Side-chain changes in a minibinder against a bacterial carboxymuconolactone decarboxylase-like protein

The target is a bacterial carboxymuconolactone decarboxylase-like domain-containing protein: MARVPYLRREDADESLKPLYDRLETERKVPTANIFLALAGAPAQLDAFLTYANSLRAADLSPKLRELAILTVGHATRSVYEVAHHQSHGLKAGLTEEQLAAVADFESSALFDATEKAVMRLAKESTLQVDVSLETWRAAAEHLTDRQMVELSLSIAWYNSGVRIMGLLDIDLEDNYPHPFPNS

The starting design is a helical minibinder of 73 residues: DELADLFEELVDQFDGNYGKAFQAFLDYLEDLDDDAQEEALEAFLEYLDEDVDDEEFFAILRIQFRQFRAARR

Here is the predicted structure of the unmutated complex.
């Protein structure tokens, strides 16, 4: 149960109408719990959406971006991040088989060398913060400098995301299956 | 039949939350062989299809089923 209120449109000050209009226009409806919790700091939520949108407009492939995000989610065991980004992964062209294999990507035959290098970078950054030059170079061999910056920014952003979910104890919405069965 | 009764009981137990009902359904699969597990999964998805028109949700349930199978190895 969230540690701050989910501030819904009907309970919010009238001056926040444009913020809720933005959420409903730019994101899925109904509005995700993370955004309803962040709405308690509306200026910060507004900036949050602008930055998050810029990461979606990247040159980096949406498929590689979602693999990195899901790897962060699995490495941190973030219920919320994995549950929500499995949908994004499907839309980015990941197969159900690939999505089921993200937690064990190193031993899987379902990912190519570039995909594994990206996921390894995400995992190492998540678990150790400092990434070895070897791990960096393996990903950088397949990507431009711009794409490596975009990838690094997304990895860092979704690491902040899992901490937000954990700090605020954000509930997984009822229509999402729990991503860690038997846990 | 028995599966239909089980599905209805699980959905009622979780107040219509199909995701939570599915997680509990996975526990009932533990003692079944692989073929019986797949048959039960298809029956559960068919049961849901009467009330849920969401192919993405069904894809997520199949992903969870694959993870369930893999974790038991």
């Amino acid at each position: 149960m969230a540690r701050v209120p989910y501030l819904r449109r009907e309970d919010a000050d009238e001056s926040l109408k444009p913020l809720y209009d933005r959420l409903e226009t730019e994101r899925k409806v109904p509005t995700a719990n993370i955004f309803l919790a962040l709405a308690g700091a509306p200026a910060q939520l507004d900036a949050f959406l602008t930055y998050a949108n810029s990461l979606r407009a990247a040159d980096l492939s949406p498929k590689l971006r979602e693999l990195a995000i899901l790897t962060v989610g699995h490495a941190t065991r973030s219920v919320y991040e994995v549950a929500h980004h499995q949908s994004h992964g499907l839309k980015a062209g990941l197969t159900e088989e690939q999505l089921a294999a993200v937690a064990d990507f190193e031993s899987s035959a379902l990912f190519d060398a570039t995909e594994k290098a990206v996921m390894r970078l995400a995992k190492e950054s998540t678990l150790q913060v400092d990434v070895s030059l070897e791990t960096w170079r393996a990903a950088a061999e397949h990507l431009t400098d711009r794409q490596m910056v975009e990838l690094s920014l997304s990895i860092a952003w979704y690491n902040s995301g899992v901490r937000i979910m954990g700090l605020l104890d954000i509930d997984l919405e009822d229509n999402y299956p729990h991503p860690f069965p038997n846990s | 039949d028995e599966l239909a009764d089980l599905f209805e009981e699980l959905v009622d137990q979780f107040d219509g939350n199909y995701g939570k009902a599915f997680q509990a359904f996975l526990d009932y699969l533990e003692d079944l062989d692989d073929d019986a597990q797949e048959e039960a999964l298809e029956a559960f998805l068919e049961y849901l299809d009467e009330d849920v028109d969401d192919e993405e949700f069904f894809a997520i349930l199949r992903i969870q089923f694959r993870q369930f199978r893999a974790a038991r190895r």

The site has a helical face, where target Leu90, Leu99 and Ala100 lie among the polar Gln86, Ser87, Lys91, Glu96 and Glu97, and a proline-rich loop running from Asp174 to Asn182. The binder's fourth helix meets both parts, while its second helix lies by the loop. All structures and effects described here are computed predictions, not measurements. Each variant is made from, and compared with, the best design so far, called the parent sequence.

The first variant changes Phe7 to Ile in helix 1 and is predicted to bind more tightly. Neither side chain has a steady contact with the target. Elsewhere, binder Gln67 comes to rest against target Pro181, and binder Gln23 loses its hydrogen bond to the backbone of target His178. These shifts do not clearly explain the gain. Ile7 is carried forward.

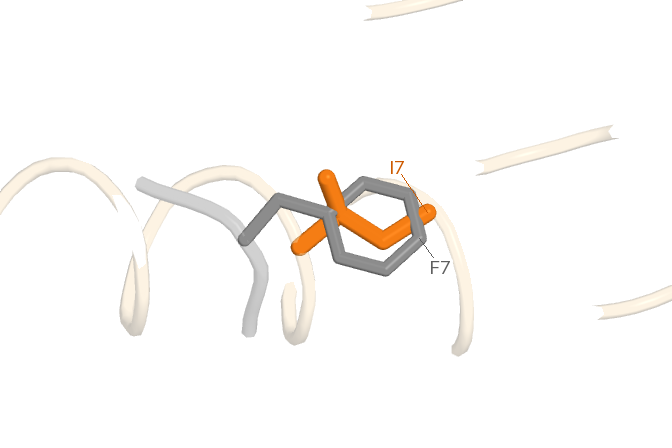
Phe7 to Ile, with the old side chain gray and the new one orange; target residues, blue in close-ups, are too distant to appear here. In every panel, a dashed line is a polar contact in that particular model; some don't hold up in repeat predictions, and the text doesn't count them.

With Gln23 to Thr and Asp27 to Leu, both in helix 2, the modelled interface deteriorates. In the parent sequence, Gln23 lies against target His178 and Asp27 grazes target Asn182; the variant cannot be placed reliably. The loop may prefer the original polar side chains, but the two effects cannot be separated. Neither change is kept.

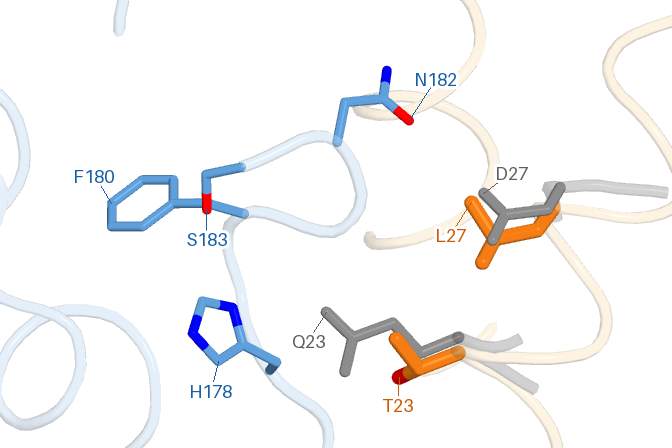
Gln23 to Thr and Asp27 to Leu, with target His178, Phe180 and Asn182.

Changing Gln64 to Asn in helix 4 improves the modelled interface. The amide keeps its hydrogen bond to the backbone of target His178 and adds one to target Gln86, although binder Gln67 leaves target Pro181. Shorter by a methylene group, asparagine seems better placed to bridge the loop and the helical face. Asn64 joins the parent sequence.

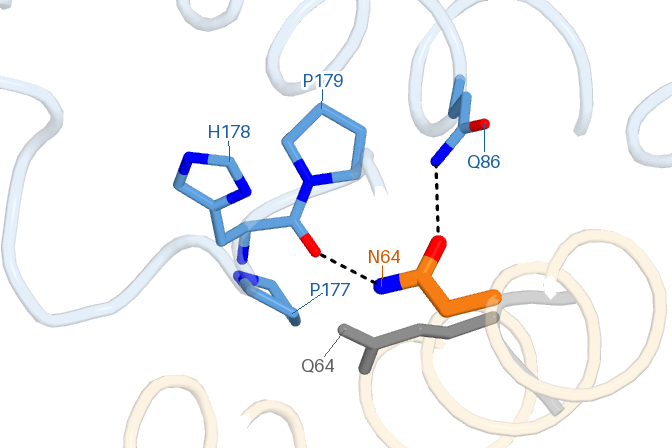
Gln64 to Asn, with target Gln86 and Pro177 to Pro179.

At the same position, Asn64 to Pro is predicted to bind much more weakly, and no dependable arrangement emerges. Proline lacks the side-chain amide that bonded to target Gln86 and His178. It also has no backbone NH, so it probably distorts the helix. Asn64 stays.

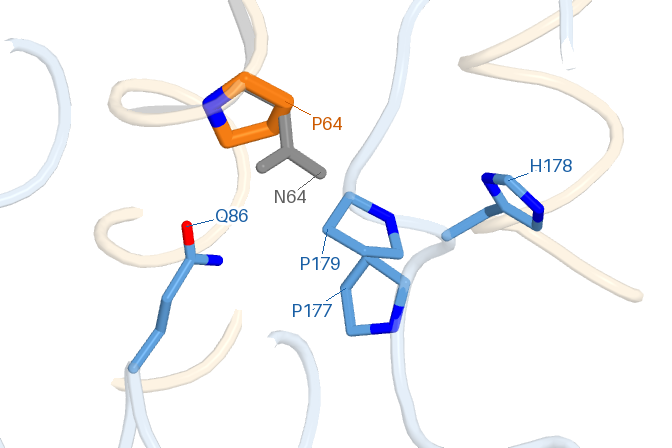
Asn64 to Pro, laid onto the parent's pose beside target Gln86 and His178.

When Glu56 changes to Pro, earlier in helix 4, the modelled interface deteriorates. Glutamate hydrogen-bonds to target Ser87 and forms a salt bridge with target Lys91, whereas proline only brushes target Leu90. The lost polar contacts likely outweigh a renewed contact between binder Gln67 and target Pro181. The change is dropped.

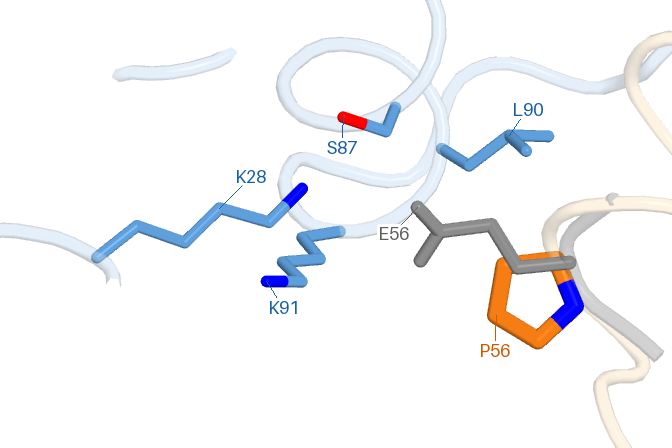
Glu56 to Pro, with target Lys28, Ser87, Leu90 and Lys91.

A variant combining Arg62 to Tyr with Asn64 to Asp is predicted to bind far more weakly, and its position on the target is uncertain. Tyrosine cannot replace the arginine's salt bridge to target Glu96, and charged aspartate cannot donate hydrogen bonds as asparagine does. Either loss could be responsible, and both changes are discarded.

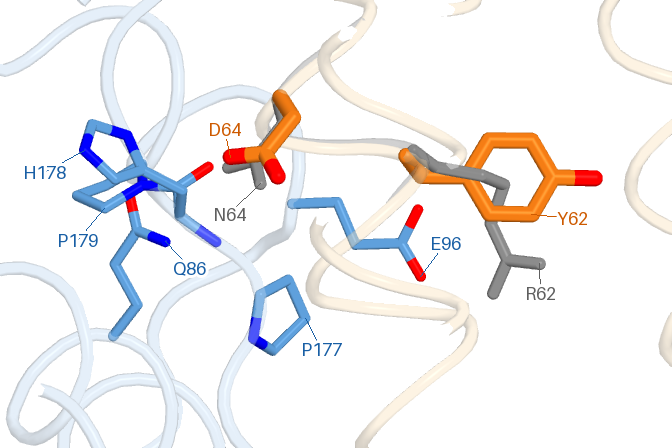
Arg62 to Tyr and Asn64 to Asp, overlaid on the parent's pose near target Gln86, Glu96 and His178.

Trimming Ile63 to Ala makes the modelled interface deteriorate sharply. In the middle of helix 4, isoleucine nestles among target Leu90, Glu96, Leu99 and Ala100. Alanine presumably leaves this largely hydrophobic patch unfilled, and the variant has no clear docking position. Ile63 is retained.

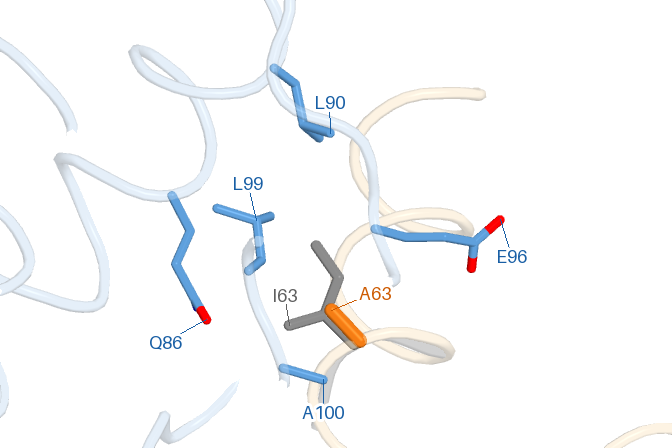
Ile63 to Ala, with target Leu90, Glu96, Leu99 and Ala100.

In helix 2, Gly19 to Glu is predicted to bind much more weakly. Glycine just reaches target Pro177, and the glutamate variant yields no trustworthy complex. A long acidic side chain may crowd the loop or be repelled by target Asp174. The parent sequence is unchanged.

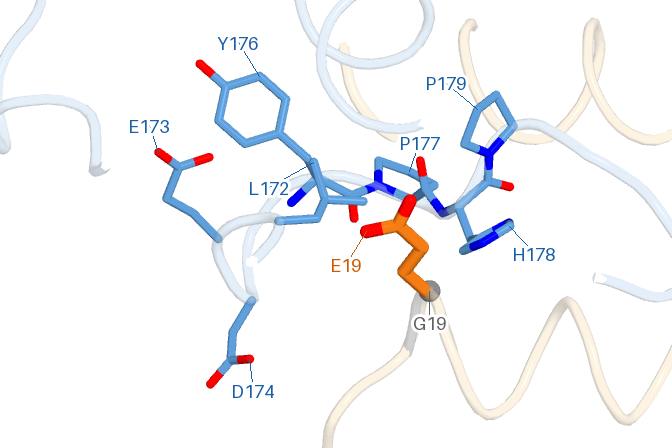
Gly19 to Glu, set onto the parent's pose beside target Leu172 to Pro179.

With Leu61 to Ser and Arg62 to Glu together, the modelled interface deteriorates severely, leaving the binder's placement unresolved. The first change removes a hydrophobic partner of target Pro177, and the second replaces the positive partner of target Glu96 with a like charge. Both are plausible causes, and neither change is kept.

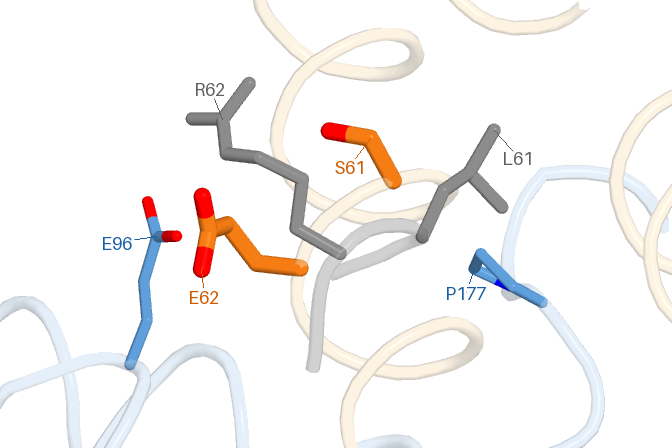
Leu61 to Ser and Arg62 to Glu, laid onto the parent's pose with target Glu96 and Pro177.

The single change Leu61 to Met is predicted to bind more weakly. Methionine still rests on target Pro177, and binder Asn17 and Gln23 even gain contacts with target Asp174 and Asn182, respectively. The contacts therefore do not explain the loss, though branched leucine may fit more snugly than flexible methionine. Leu61 stays.

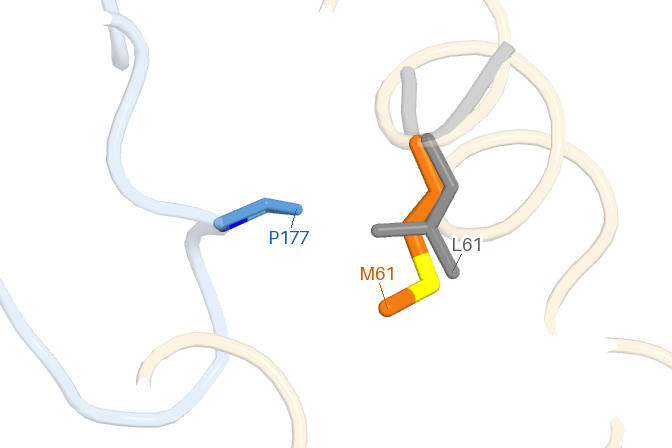
Leu61 to Met, with target Pro177.

Changing Arg66 to Phe in helix 4 causes the modelled interface to deteriorate. The ring covers target Glu97 and Ala100 as arginine does, and also reaches target Glu96, but the salt bridge to Glu97 disappears. On this acidic surface, charge appears to be worth more than added packing. Arg66 is retained.

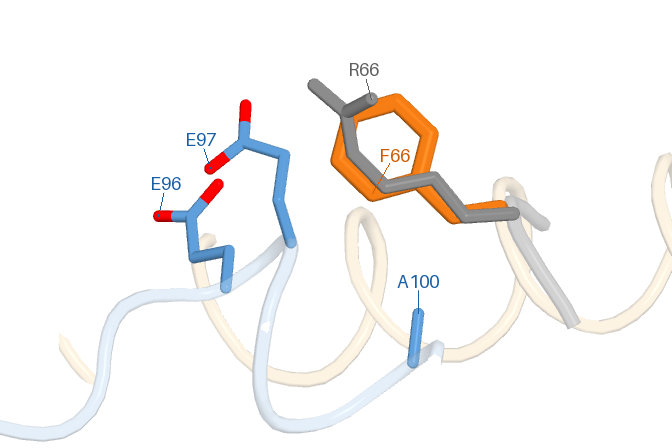
Arg66 to Phe, with target Glu96, Glu97 and Ala100.

Asp12 to Glu, in helix 1, leaves predicted binding about the same. The charge is conserved, and neither residue engages the target consistently. The parent sequence keeps Asp12.

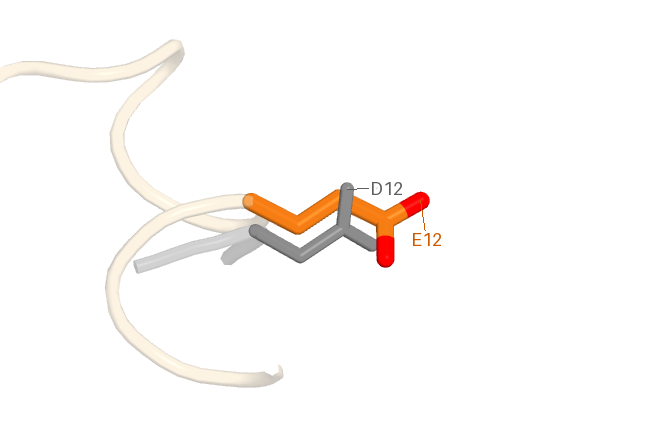
Asp12 to Glu, with no target residue near enough to draw.

The charge reversal Glu56 to Arg is predicted to bind more weakly. Arginine lies along target Ser87, Leu90 and Lys91, and binder Ile60 gains a contact with that serine. However, the hydrogen bond is gone, and the salt bridge to target Lys91 gives way to neighbouring positive charges, a likely source of the penalty. Glu56 stays.

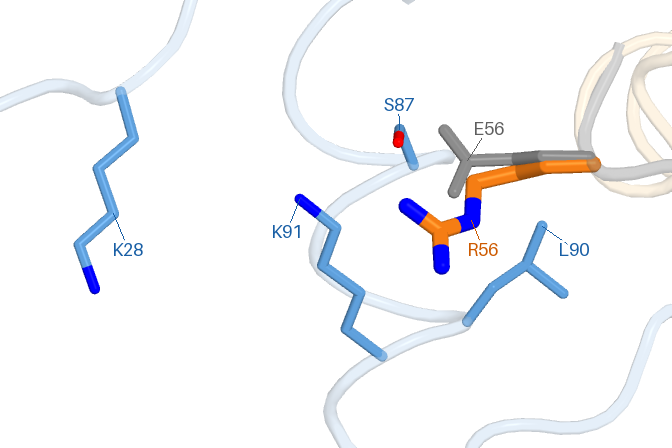
Glu56 to Arg, with target Lys28, Ser87, Leu90 and Lys91.

With Gln67 to Ile, late in helix 4, the modelled interface improves greatly. In the parent sequence, glutamine hydrogen-bonds to target Gln86 and the backbone of target Leu99, and touches target Ala100. Isoleucine keeps only the Ala100 contact, so the contacts alone do not account for the gain. Perhaps a nonpolar side chain is easier to bury here than an amide, which must shed its water. Ile67 is carried forward.

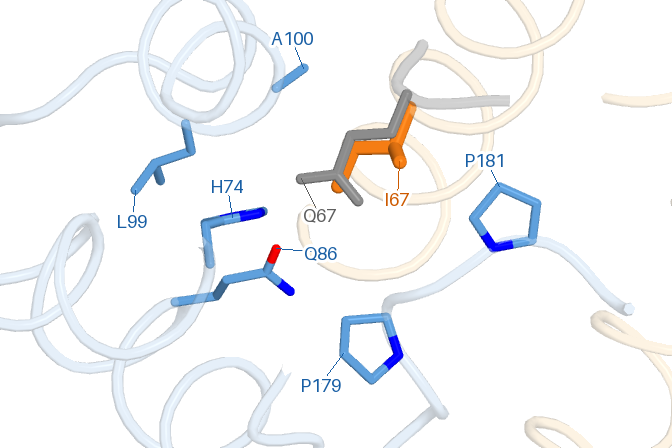
Gln67 to Ile, with target His74, Gln86, Leu99, Ala100, Pro179 and Pro181.

A variant pairing Gly19 to Ala with Glu30 to Lys, both in helix 2, is predicted to bind more tightly. Alanine sits against target Pro177, which glycine only skims, while position 30 has no lasting target contact before or after. Binder Ala71 also meets target Pro181, and binder Ile60 parts from target Gln86. A methyl group may fit where glutamate could not, and may steady the helix, but Lys30 could contribute too. Both changes enter the parent sequence.

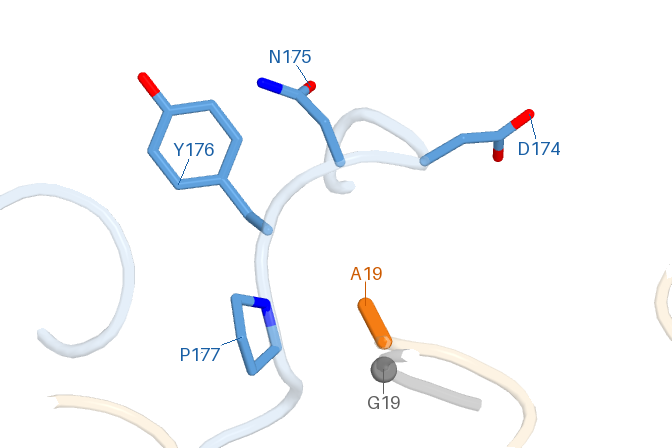
Gly19 to Ala, with target Asp174 to Pro177.

On changing Ile63 to Lys, the modelled interface deteriorates drastically, and the binder cannot be docked with confidence. Lysine would bring a charge into the patch around target Leu90 and Leu99. Together with the alanine variant, this suggests that the position needs both bulk and hydrophobicity. Ile63 stays.

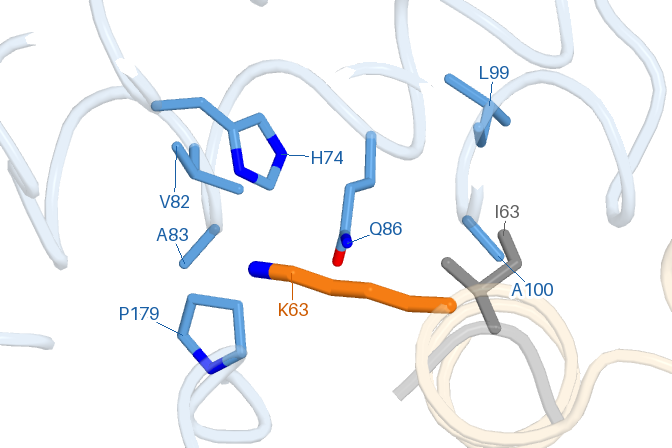
Ile63 to Lys, overlaid on the parent's pose near target His74, Gln86, Leu99 and Ala100.

Phe14 to Asn, in helix 1, makes little difference to the modelled interface. Neither residue holds a contact with the target. Binder Asp27 loses its hydrogen bond and packing with target Asn182, which suggests that this interaction is dispensable. The change is not adopted.

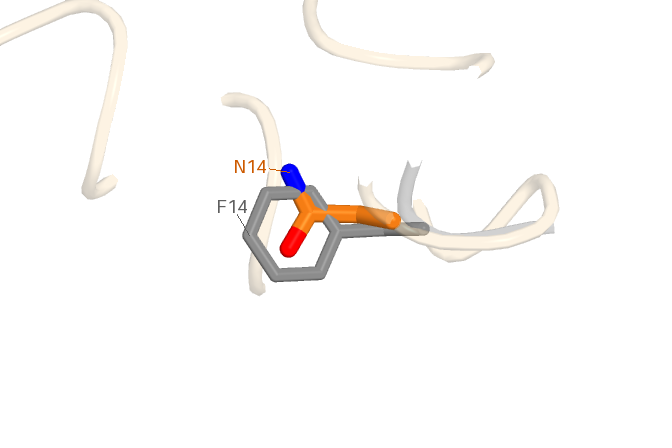
Phe14 to Asn, with no target residue close enough to show.

Ala70 to Lys, near the end of helix 4, is predicted to bind about as tightly as the parent sequence. Lysine reaches target Ala100, whereas alanine has no steady partner, but this extra contact apparently adds little. Ala70 is kept.

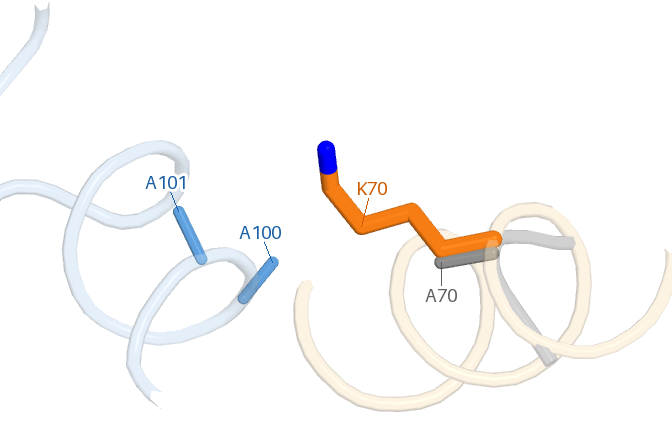
Ala70 to Lys, with target Ala100 and Ala101.

The best design overall carries Phe7 to Ile, Gly19 to Ala, Glu30 to Lys, Gln64 to Asn and Gln67 to Ile. Its interface is modelled with confidence, and it is predicted to bind far more tightly than the starting design.

Its sequence is: DELADLIEELVDQFDGNYAKAFQAFLDYLKDLDDDAQEEALEAFLEYLDEDVDDEEFFAILRINFRIFRAARR

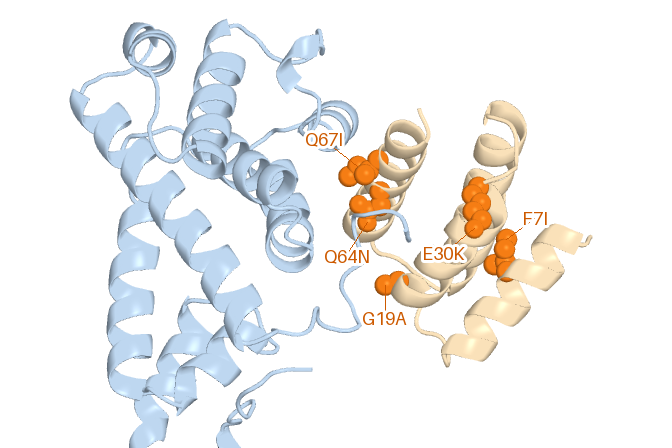
The whole final complex, with the target pale blue, the binder pale orange and side chains that differ from the start as orange spheres.

The predictions favor a binder whose fourth helix carries the interface through a hydrophobic centre: Ile63 in the patch formed by target Leu90, Leu99 and Ala100, Ile67 against target Ala100, and Leu61, alongside Phe57 and Ile60, on target Pro177. They favor a short amide at binder position 64 to link target Gln86 with the backbone of His178. Around this centre they prefer complementary charges, with binder Arg66, and probably Arg62, facing target Glu96 and Glu97. Glutamate is preferred at binder position 56, near target Ser87 and Lys91, although it retains only packing against Ser87 in the final model.

On helix 2, the predictions suggest a small residue at position 19 against target Pro177, and give no reason to replace Gln23 and Asp27 along the loop. They disfavor proline at binder positions 56 and 64, a very small or charged residue at 63, a long acidic one at 19, and giving up a salt bridge at 56 or 66 for extra packing.